Researcher: How does a nanobody hold a mostly helical surface where acidic and polar side chains lie beside hydrophobic ones? The site belongs to an anti-sigma factor antagonist from Negativicutes.

The target is: MHYGDKKEKNGSALTLTLIGKLSVLEAKELSKVVDEELSDVNDLTLDLKELTYVSSAGLRVLLTAQNIMDDAGGTMKLLNVSPFIMDVLKLTGFNKFMNIEN

The starting nanobody is: EVQLVESGGGLVQPGGSLRLSCAASGFNASIYRMYWVRQAPGKGLEWVSEINMKDGSSKYADSVEGRFTISRDNAKNTLYLQMNSLRPEDTAVYYCAKFNRIRGLGLYYFDSRGQGTLVTVSS

Folding the sequences together gives this model.
């Protein structure tokens, strides 16, 4: 987890709050959290209210997390996606299969 | 560092058997879907089999179904491919892989694979 990020776990529900930018280094840290924390998670929430930038490396981690949750029979959702981040998701097509709640 | 190391390849006669192993390190394989793919000389990559490492459910290409069995041992962070009734057309370099997929678009994005292990089926 990079500076300011937050992890809240309640039973099989996990919420990750991502703050600032999700660049190469932040993506590596998030990938580690995903690898270590998702084995017993049924409901993953990513709160993106304070996320200002996402790199291609960050998008790959979001895709990986979505695939893990799909294979587990669970769900992933993105909250509070800013217009700028929404544009990125639309350009990549991720908005077509990711559950976005604003 | 993420690593996938394949082993167990070799020279075998038609009708023979081989068991391939893929040892994973640097990540927890048990929450991912893992794949065996192969590349025959001068050909592109061919999907062979996949396994949901969490629940063990698996799928096979038509060309190998009934002859090959994919399995895993999550305690060892390892996946396997048991290959029976081998044919000359099974000759290839075999790779284990971790792919990302984009659901609904039919696209796969290669994430990681090993260096491969050569299987030669020849009399």
């Amino acid at each position: 987890m990079h500076y300011g990020d937050k992890k809240e776990k309640n039973g099989s529900a996990l919420t990750l709050t991502l703050i600032g930018k999700l660049s190469v280094l932040e993506a590596k840290e998030l990938s580690k959290v995903v690898d270590e924390e998702l084995s017993d998670v049924n409901d993953l929430t990513l709160d993106l209210k304070e996320l200002t930038y996402v790199s291609s490396a960050g998008l790959r981690v979001l895709l990986t997390a979505q695939n893990i949750m799909d294979d587990a029979g669970g769900t992933m959702k993105l909250l509070n996606v800013s217009p700028f981040i929404m544009d990125v998701l639309k350009l990549t097509g991720f908005n077509k299969f990711m559950n976005i709640e604003n | 560092e993420v690593q996938l190391v394949e082993s167990g390849g070799g020279l075998v006669q038609p009708g023979g058997s081989l068991r391939l192993s893929c040892a994973a390190s640097g990540f927890n394989a048990s929450i991912y879907r893992m794949y065996w793919v192969r590349q025959a000389p001068g050909k592109g990559l061919e999907w062979v089999s996949e396994i949901n490492m969490k629940d063990g459910s698996s799928k096979y290409a038509d060309s190998v179904e009934g002859r090959f069995t994919i399995s895993r041992d999550n305690a060892k962070n390892t996946l396997y491919l048991q290959m029976n009734s081998l044919r000359p057309e099974d000759t290839a370099v075999y790779y284990c892989a971790k792919f990302n997929r984009i659901r609904g678009l039919g696209l796969y994005y290669f994430d990681s694979r090993g260096q491969g292990t050569l299987v030669t089926v020849s009399s």

Modeller: Any polar group it buries needs a partner to replace water. All structures and binding effects here are computed, not measured, and may be mistaken. Substitutions are always in the binder, and numbering is sequential along each chain, following no antibody scheme.

Researcher: Binder Tyr32 in CDR1 hydrogen-bonds to target Asp35 and touches Ile68, while binder Asn52 in CDR2 bonds to target Asp71's backbone. What about tyrosine 32 to asparagine with asparagine 52 to histidine?

Modeller: Computed binding drops sharply, with no reliable placement on the target. Either substitution could disrupt a hydrogen bond.

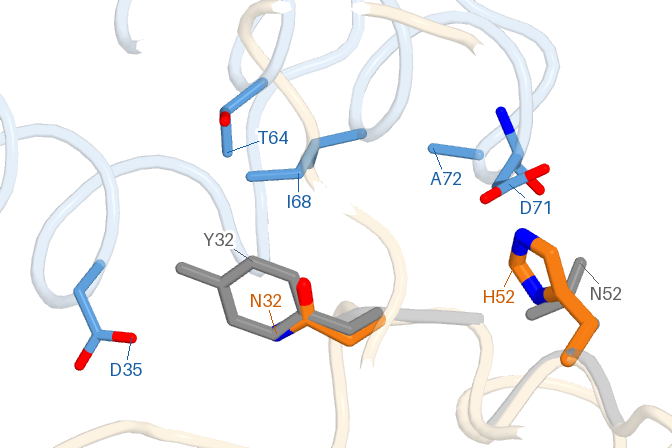
Tyrosine 32 to asparagine and asparagine 52 to histidine, overlaid on the earlier pose, with old side chains gray, new ones orange, and target residues including Asp35, Ile68 and Asp71 blue. Only one of the repeated predictions is pictured each time, with dashes for its possible hydrogen bonds; a bond that most other predictions lack is treated as absent in the text.

Researcher: And asparagine 28 to tyrosine, asparagine 52 to tyrosine and lysine 54 to histidine? The originals contact target Asp35, Asp71, and Ser39 plus Ala72, respectively.

Modeller: That design scores far below the start. Its position is uncertain, so crowding by the rings is only a guess.

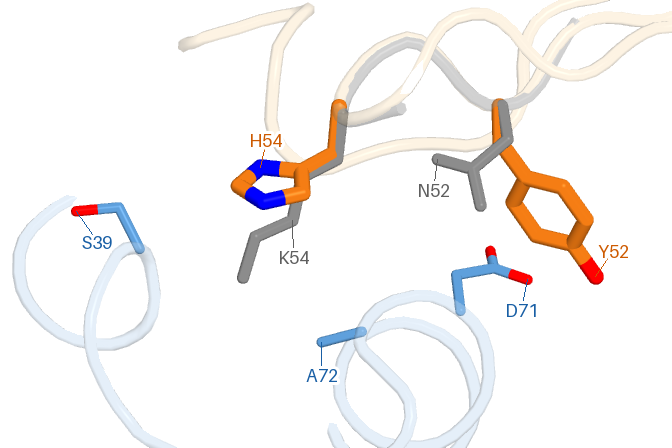
Lysine 54 to histidine and asparagine 52 to tyrosine, overlaid on the earlier pose near target Ser39, Asp71 and Ala72.

Researcher: Take isoleucine 31 to phenylalanine, asparagine 100 to methionine and arginine 101 to lysine. Binder Ile31 rests against target Asp35, Ser39 and Ile68. In CDR3, Asn100 contacts target Leu63, Thr64 and Asn67, and Arg101 engages target Asn67 and Asp71.

Modeller: Together they are expected to hurt greatly. No dependable complex emerges to show which is responsible.

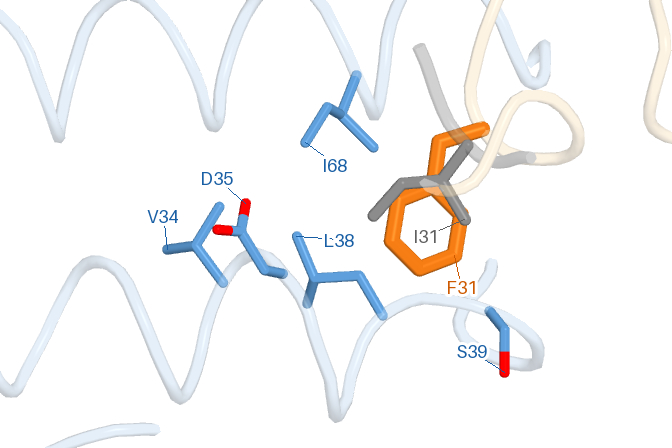
Isoleucine 31 to phenylalanine beside target Asp35, Ser39 and Ile68.

Researcher: At two of those same contacts, what about isoleucine 31 to histidine and asparagine 100 to threonine?

Modeller: Computed binding falls far below the start, with no clear pose. Histidine may be too polar for target Ile68, or threonine too short to keep the hydrogen bonds.

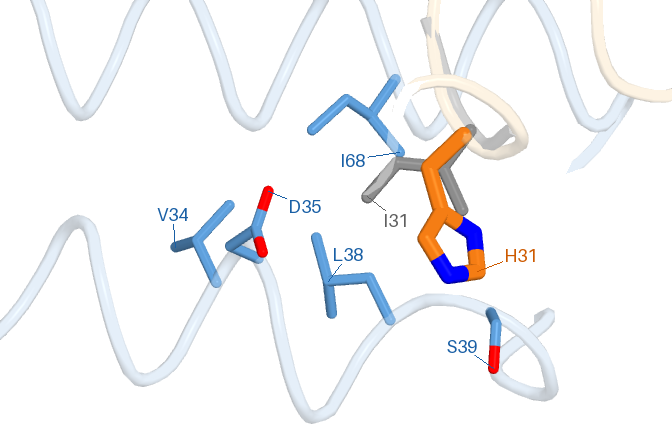
Isoleucine 31 to histidine, overlaid on the earlier pose near target Asp35, Ser39 and Ile68.

Researcher: And asparagine 100 to leucine alone? The asparagine touches target Leu63 and hydrogen-bonds to Thr64 and Asn67.

Modeller: Computed binding goes up, making this the current lead. Leucine gives up those bonds but lies against target Arg60, Leu63 and Thr64, and binder Asp111 gains a backbone hydrogen bond to Arg60. This patch probably rewards nonpolar packing more than an amide that must shed water.

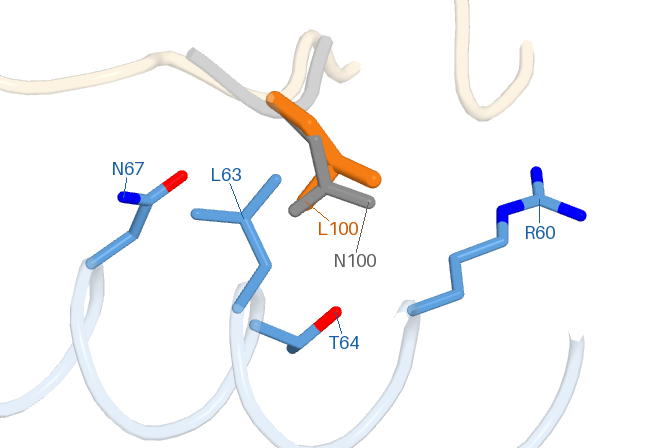
Asparagine 100 to leucine among target Arg60, Leu63, Thr64 and Asn67.

Researcher: Next door, binder Arg101 packs against and hydrogen-bonds to target Asn67, and forms a salt bridge with Asp71. What does arginine 101 to leucine do?

Modeller: It scores far below the current lead and has no settled pose. Leucine cannot supply the charge or side-chain hydrogen bonding, which likely explains the loss.

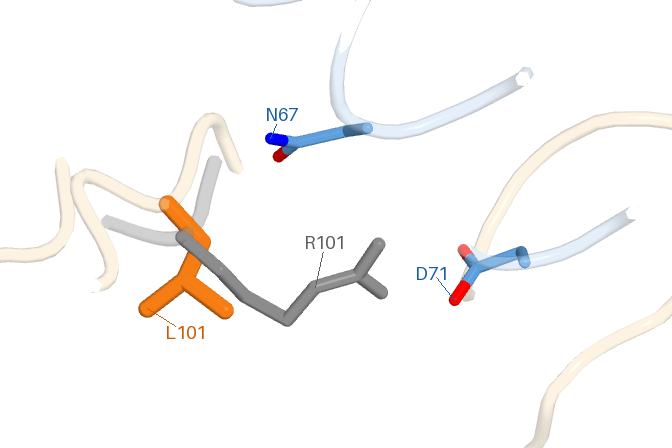
Arginine 101 to leucine beside target Asn67 and Asp71.

Researcher: Consider asparagine 52 to tyrosine, arginine 101 to aspartate and arginine 103 to threonine. The first two originals contact target Asp71; binder Arg103 pairs with target Asp70 and bonds to Phe97's backbone.

Modeller: Computed binding goes down steeply. Both salt bridges vanish, as does position 52's hydrogen bond, although binder Thr103 bonds to target Asp70. Binder Lys54 also loses its contact with target Ala72, and binder Asp111 its backbone bond to target Arg60. The new aspartate may be repelled by target Asp71.

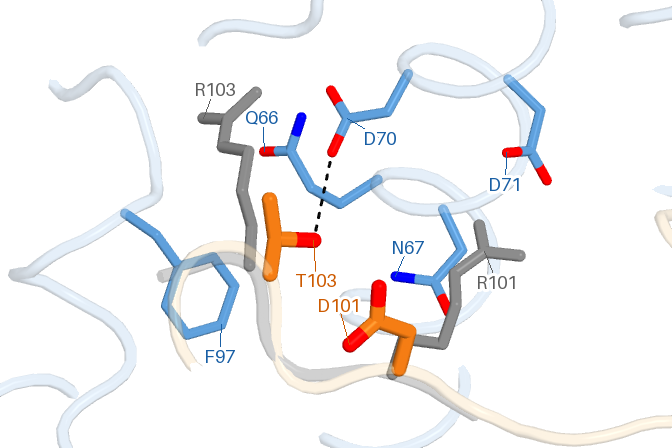
Arginine 103 to threonine and arginine 101 to aspartate near target Asn67, Asp70, Asp71 and Phe97.

Researcher: What about isoleucine 31 to asparagine with tyrosine 32 to glutamate? Both originals touch target Asp35 and Ile68.

Modeller: The pair is expected to hurt badly, and placement becomes unreliable. It plausibly strips nonpolar cover from target Ile68 while bringing negative charge near Asp35.

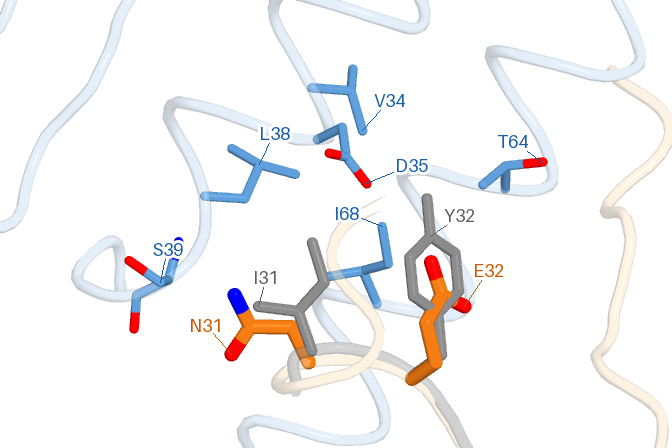
Isoleucine 31 to asparagine and tyrosine 32 to glutamate, overlaid on the earlier pose near target Asp35, Thr64 and Ile68.

Researcher: And phenylalanine 27 to histidine, arginine 103 to valine and phenylalanine 110 to tyrosine? The phenylalanines graze target Asp35 and Arg60, respectively, and the arginine holds target Asp70 and Phe97.

Modeller: This scores far below the current lead. Without a trustworthy pose, the contacts cannot explain why.

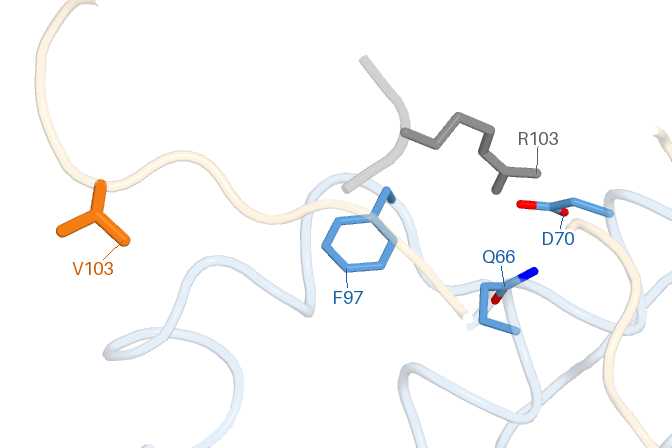
Arginine 103 to valine, overlaid on the earlier pose near target Gln66, Asp70 and Phe97.

Researcher: Binder Asp111 makes a salt bridge and a backbone hydrogen bond with target Arg60. How does aspartate 111 to arginine fare?

Modeller: Computed binding plunges, leaving no convincing arrangement. The charge reversal probably turns attraction to target Arg60 into repulsion.

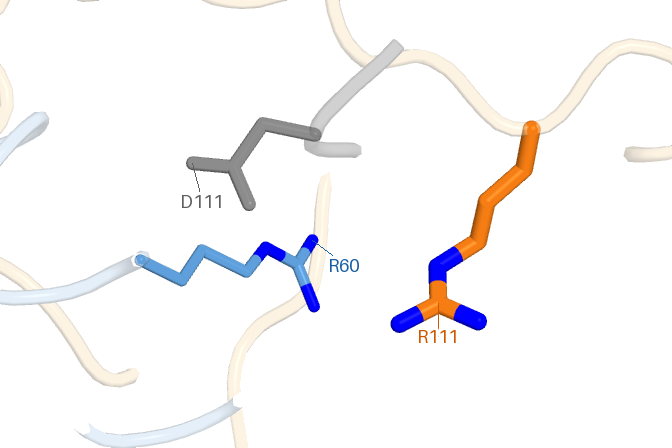
Aspartate 111 to arginine, overlaid on the earlier pose beside target Arg60.

Researcher: Binder Arg33 and Arg101 both form salt bridges with target Asp71. What follows from arginine 33 to asparagine and arginine 101 to threonine?

Modeller: A large fall in computed binding, with the pose unresolved. Target Asp71 presumably misses its positive partners, though Arg33's share is not isolated.

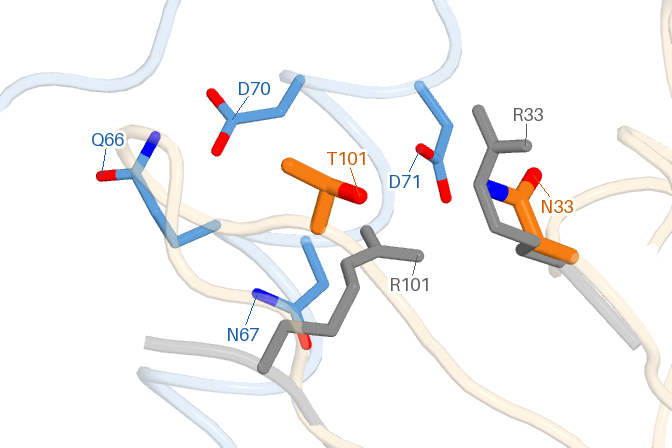
Arginine 101 to threonine and arginine 33 to asparagine, overlaid on the earlier pose near target Asn67 and Asp71.

Researcher: Take serine 30 to valine, isoleucine 31 to leucine and arginine 103 to leucine. The serine has no steady contact, the isoleucine meets target Asp35, Ser39 and Ile68, and the arginine holds target Asp70 and Phe97.

Modeller: The design scores above the current lead and replaces it. Binder Leu31 keeps the isoleucine's contacts and adds target Leu38, while binder Val30 brushes target Ser39. Binder Leu103 only grazes target Asp70, and binder Lys54 leaves target Ala72. Better packing at 31 may outweigh the lost salt bridge, but this design alone cannot assign credit.

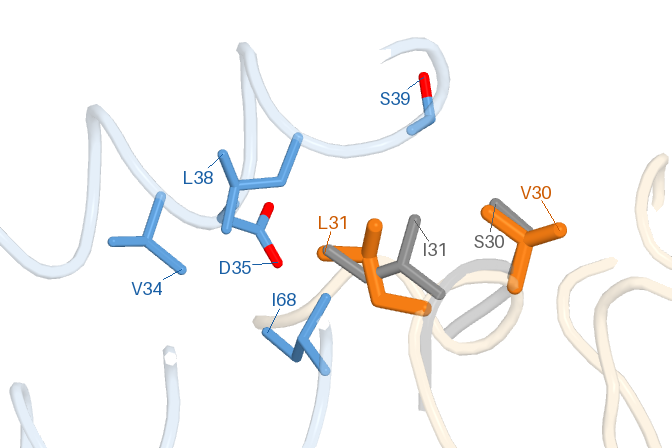
Isoleucine 31 to leucine and serine 30 to valine near target Asp35, Leu38, Ser39 and Ile68.

Researcher: What about just leucine 31 to isoleucine, where the leucine touches target Asp35, Leu38, Ser39 and Ile68?

Modeller: Computed binding goes down, so leucine stays. The contact with target Leu38 disappears, suggesting that leucine, branching farther from the backbone, fits better than its isomer.

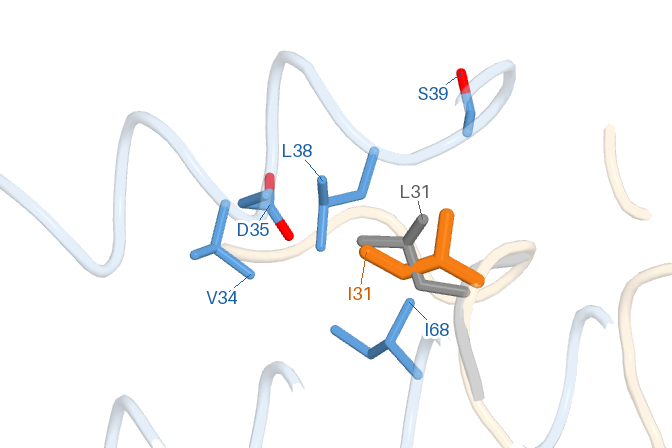
Leucine 31 to isoleucine beside target Asp35, Leu38, Ser39 and Ile68.

Researcher: And valine 30 to aspartate? The valine just skims target Ser39.

Modeller: That is expected to hurt. Aspartate finds no steady partner, although binder Lys54 regains target Ala72. Negative charge may be unwelcome near this acidic surface, but the contacts leave the cause open.

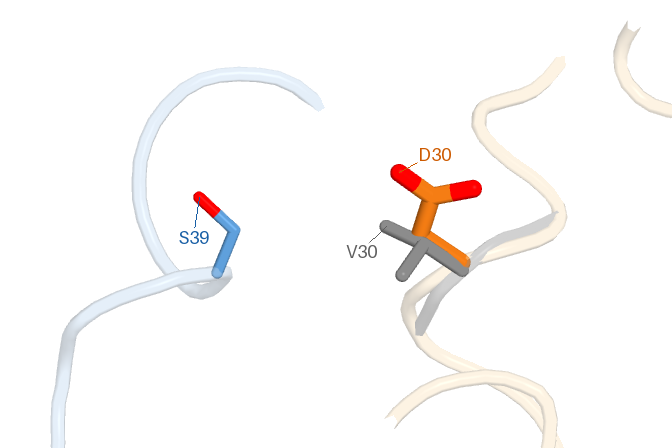
Valine 30 to aspartate beside target Ser39.

Researcher: Consider leucine 100 to glutamine, arginine 101 to tyrosine and leucine 103 to tyrosine. On the target, the first original covers Arg60, Leu63 and Thr64, the second holds Asn67 and Asp71, and the third grazes Asp70.

Modeller: It scores far below the current lead. Binder Tyr103 packs broadly and hydrogen-bonds to target Gln66, Asn67 and Asp70, but binder Tyr101 has no salt bridge and Gln100 misses target Arg60. The added contacts apparently cannot repay those losses.

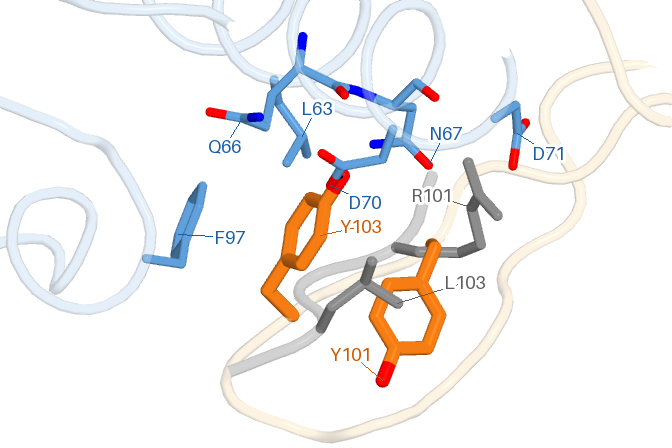
Leucine 103 to tyrosine and arginine 101 to tyrosine near target Gln66, Asn67, Asp70 and Asp71.

Researcher: How about arginine 101 to asparagine alone, at that contact with target Asn67 and Asp71?

Modeller: Computed binding drops heavily, and no pose is dependable. Polarity alone seems insufficient; the position probably needs arginine's reach and charge.

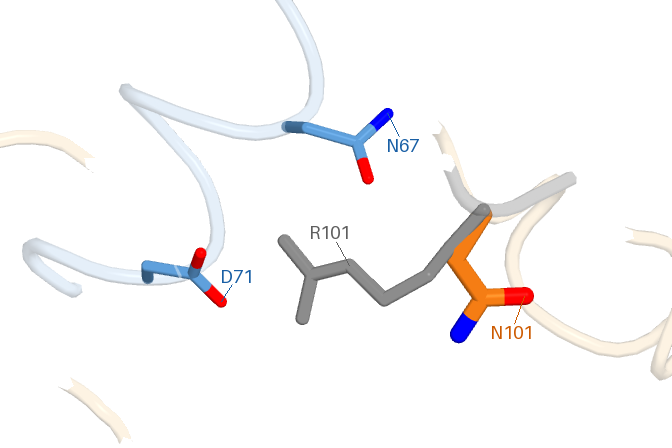
Arginine 101 to asparagine beside target Asn67 and Asp71.

Researcher: Binder Tyr32 now lies against target Thr64 and Ile68, and binder Lys54 bonds to target Ser39's backbone. What about tyrosine 32 to histidine with lysine 54 to arginine?

Modeller: They are expected to help, and both enter the current lead. Histidine keeps target Ile68, while arginine keeps the backbone bond and reaches target Ala72. Binder Asn28 gains packing and hydrogen bonds with target Asp35. The smaller ring may let CDR1 settle closer, but neither substitution can be credited alone.

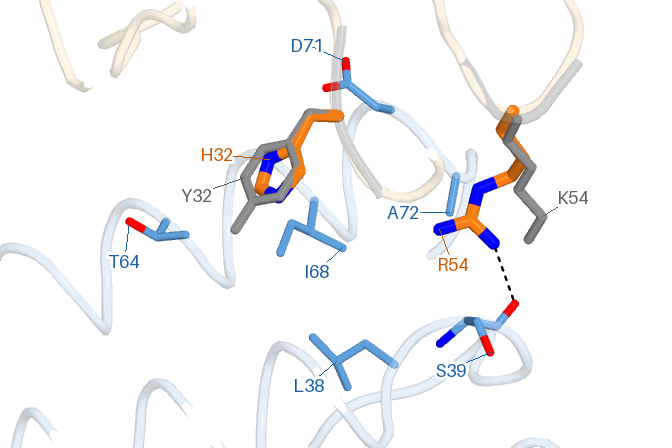
Tyrosine 32 to histidine and lysine 54 to arginine near target Ser39, Thr64, Ile68 and Ala72.

Researcher: And leucine 31 to valine, arginine 101 to valine and phenylalanine 110 to aspartate? On the target, the leucine covers the Leu38 patch, the arginine holds Asn67 and Asp71, and the phenylalanine brushes Arg60.

Modeller: That design falls far below the current lead in computed binding and lacks a credible pose. Losing Arg101 could suffice, given its single substitutions, and valine may be too short at 31.

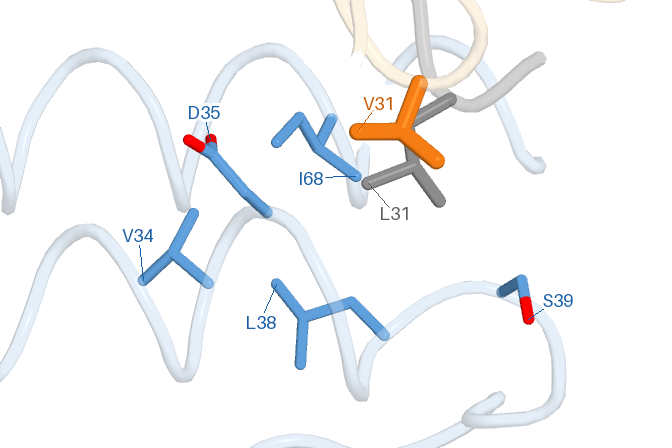
Leucine 31 to valine beside target Asp35, Leu38, Ser39 and Ile68.

Researcher: Which design is best overall?

Modeller: The one carrying Val30, Leu31, His32, Arg54, Leu100 and Leu103. Its computed binding is far above the start's, and its interface is confidently predicted.

Its sequence is: EVQLVESGGGLVQPGGSLRLSCAASGFNAVLHRMYWVRQAPGKGLEWVSEINMRDGSSKYADSVEGRFTISRDNAKNTLYLQMNSLRPEDTAVYYCAKFLRILGLGLYYFDSRGQGTLVTVSS

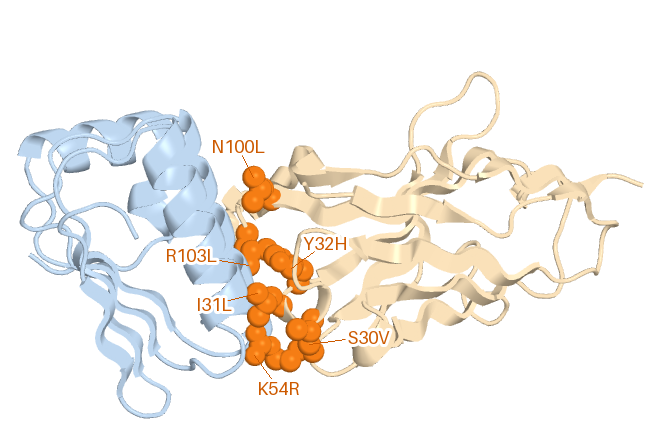
The whole final complex, with the target pale blue, the binder pale orange and side chains that differ from the start as orange spheres.

Researcher: What does this target want from a binder?

Modeller: The predictions favor matched charges around well-fitted nonpolar packing. Binder Arg101 pairs with target Asp71 and bonds to Asn67, while binder Asp111 pairs with target Arg60. Leucine is preferred to asparagine at 100, against target Leu63 and Thr64, and to isoleucine at 31, where it reaches target Leu38. Single substitutions support each of these.

Other roles are less certain. Binder Arg33 and Asn52 also engage target Asp71, binder Asn28 and Arg54 hydrogen-bond to target Asp35 and Ser39, respectively, binder His32 covers target Ile68, and binder Ile102 covers target Leu63 and Phe97. Position 103 can do without its salt bridge, at least alongside Val30 and Leu31.

The predictions disfavor replacing binder Arg101, reversing the charge at 111 and putting aspartate at 30. Rings at 52 and polar or aromatic residues at 31 also appear only in designs that score poorly, though always with other substitutions.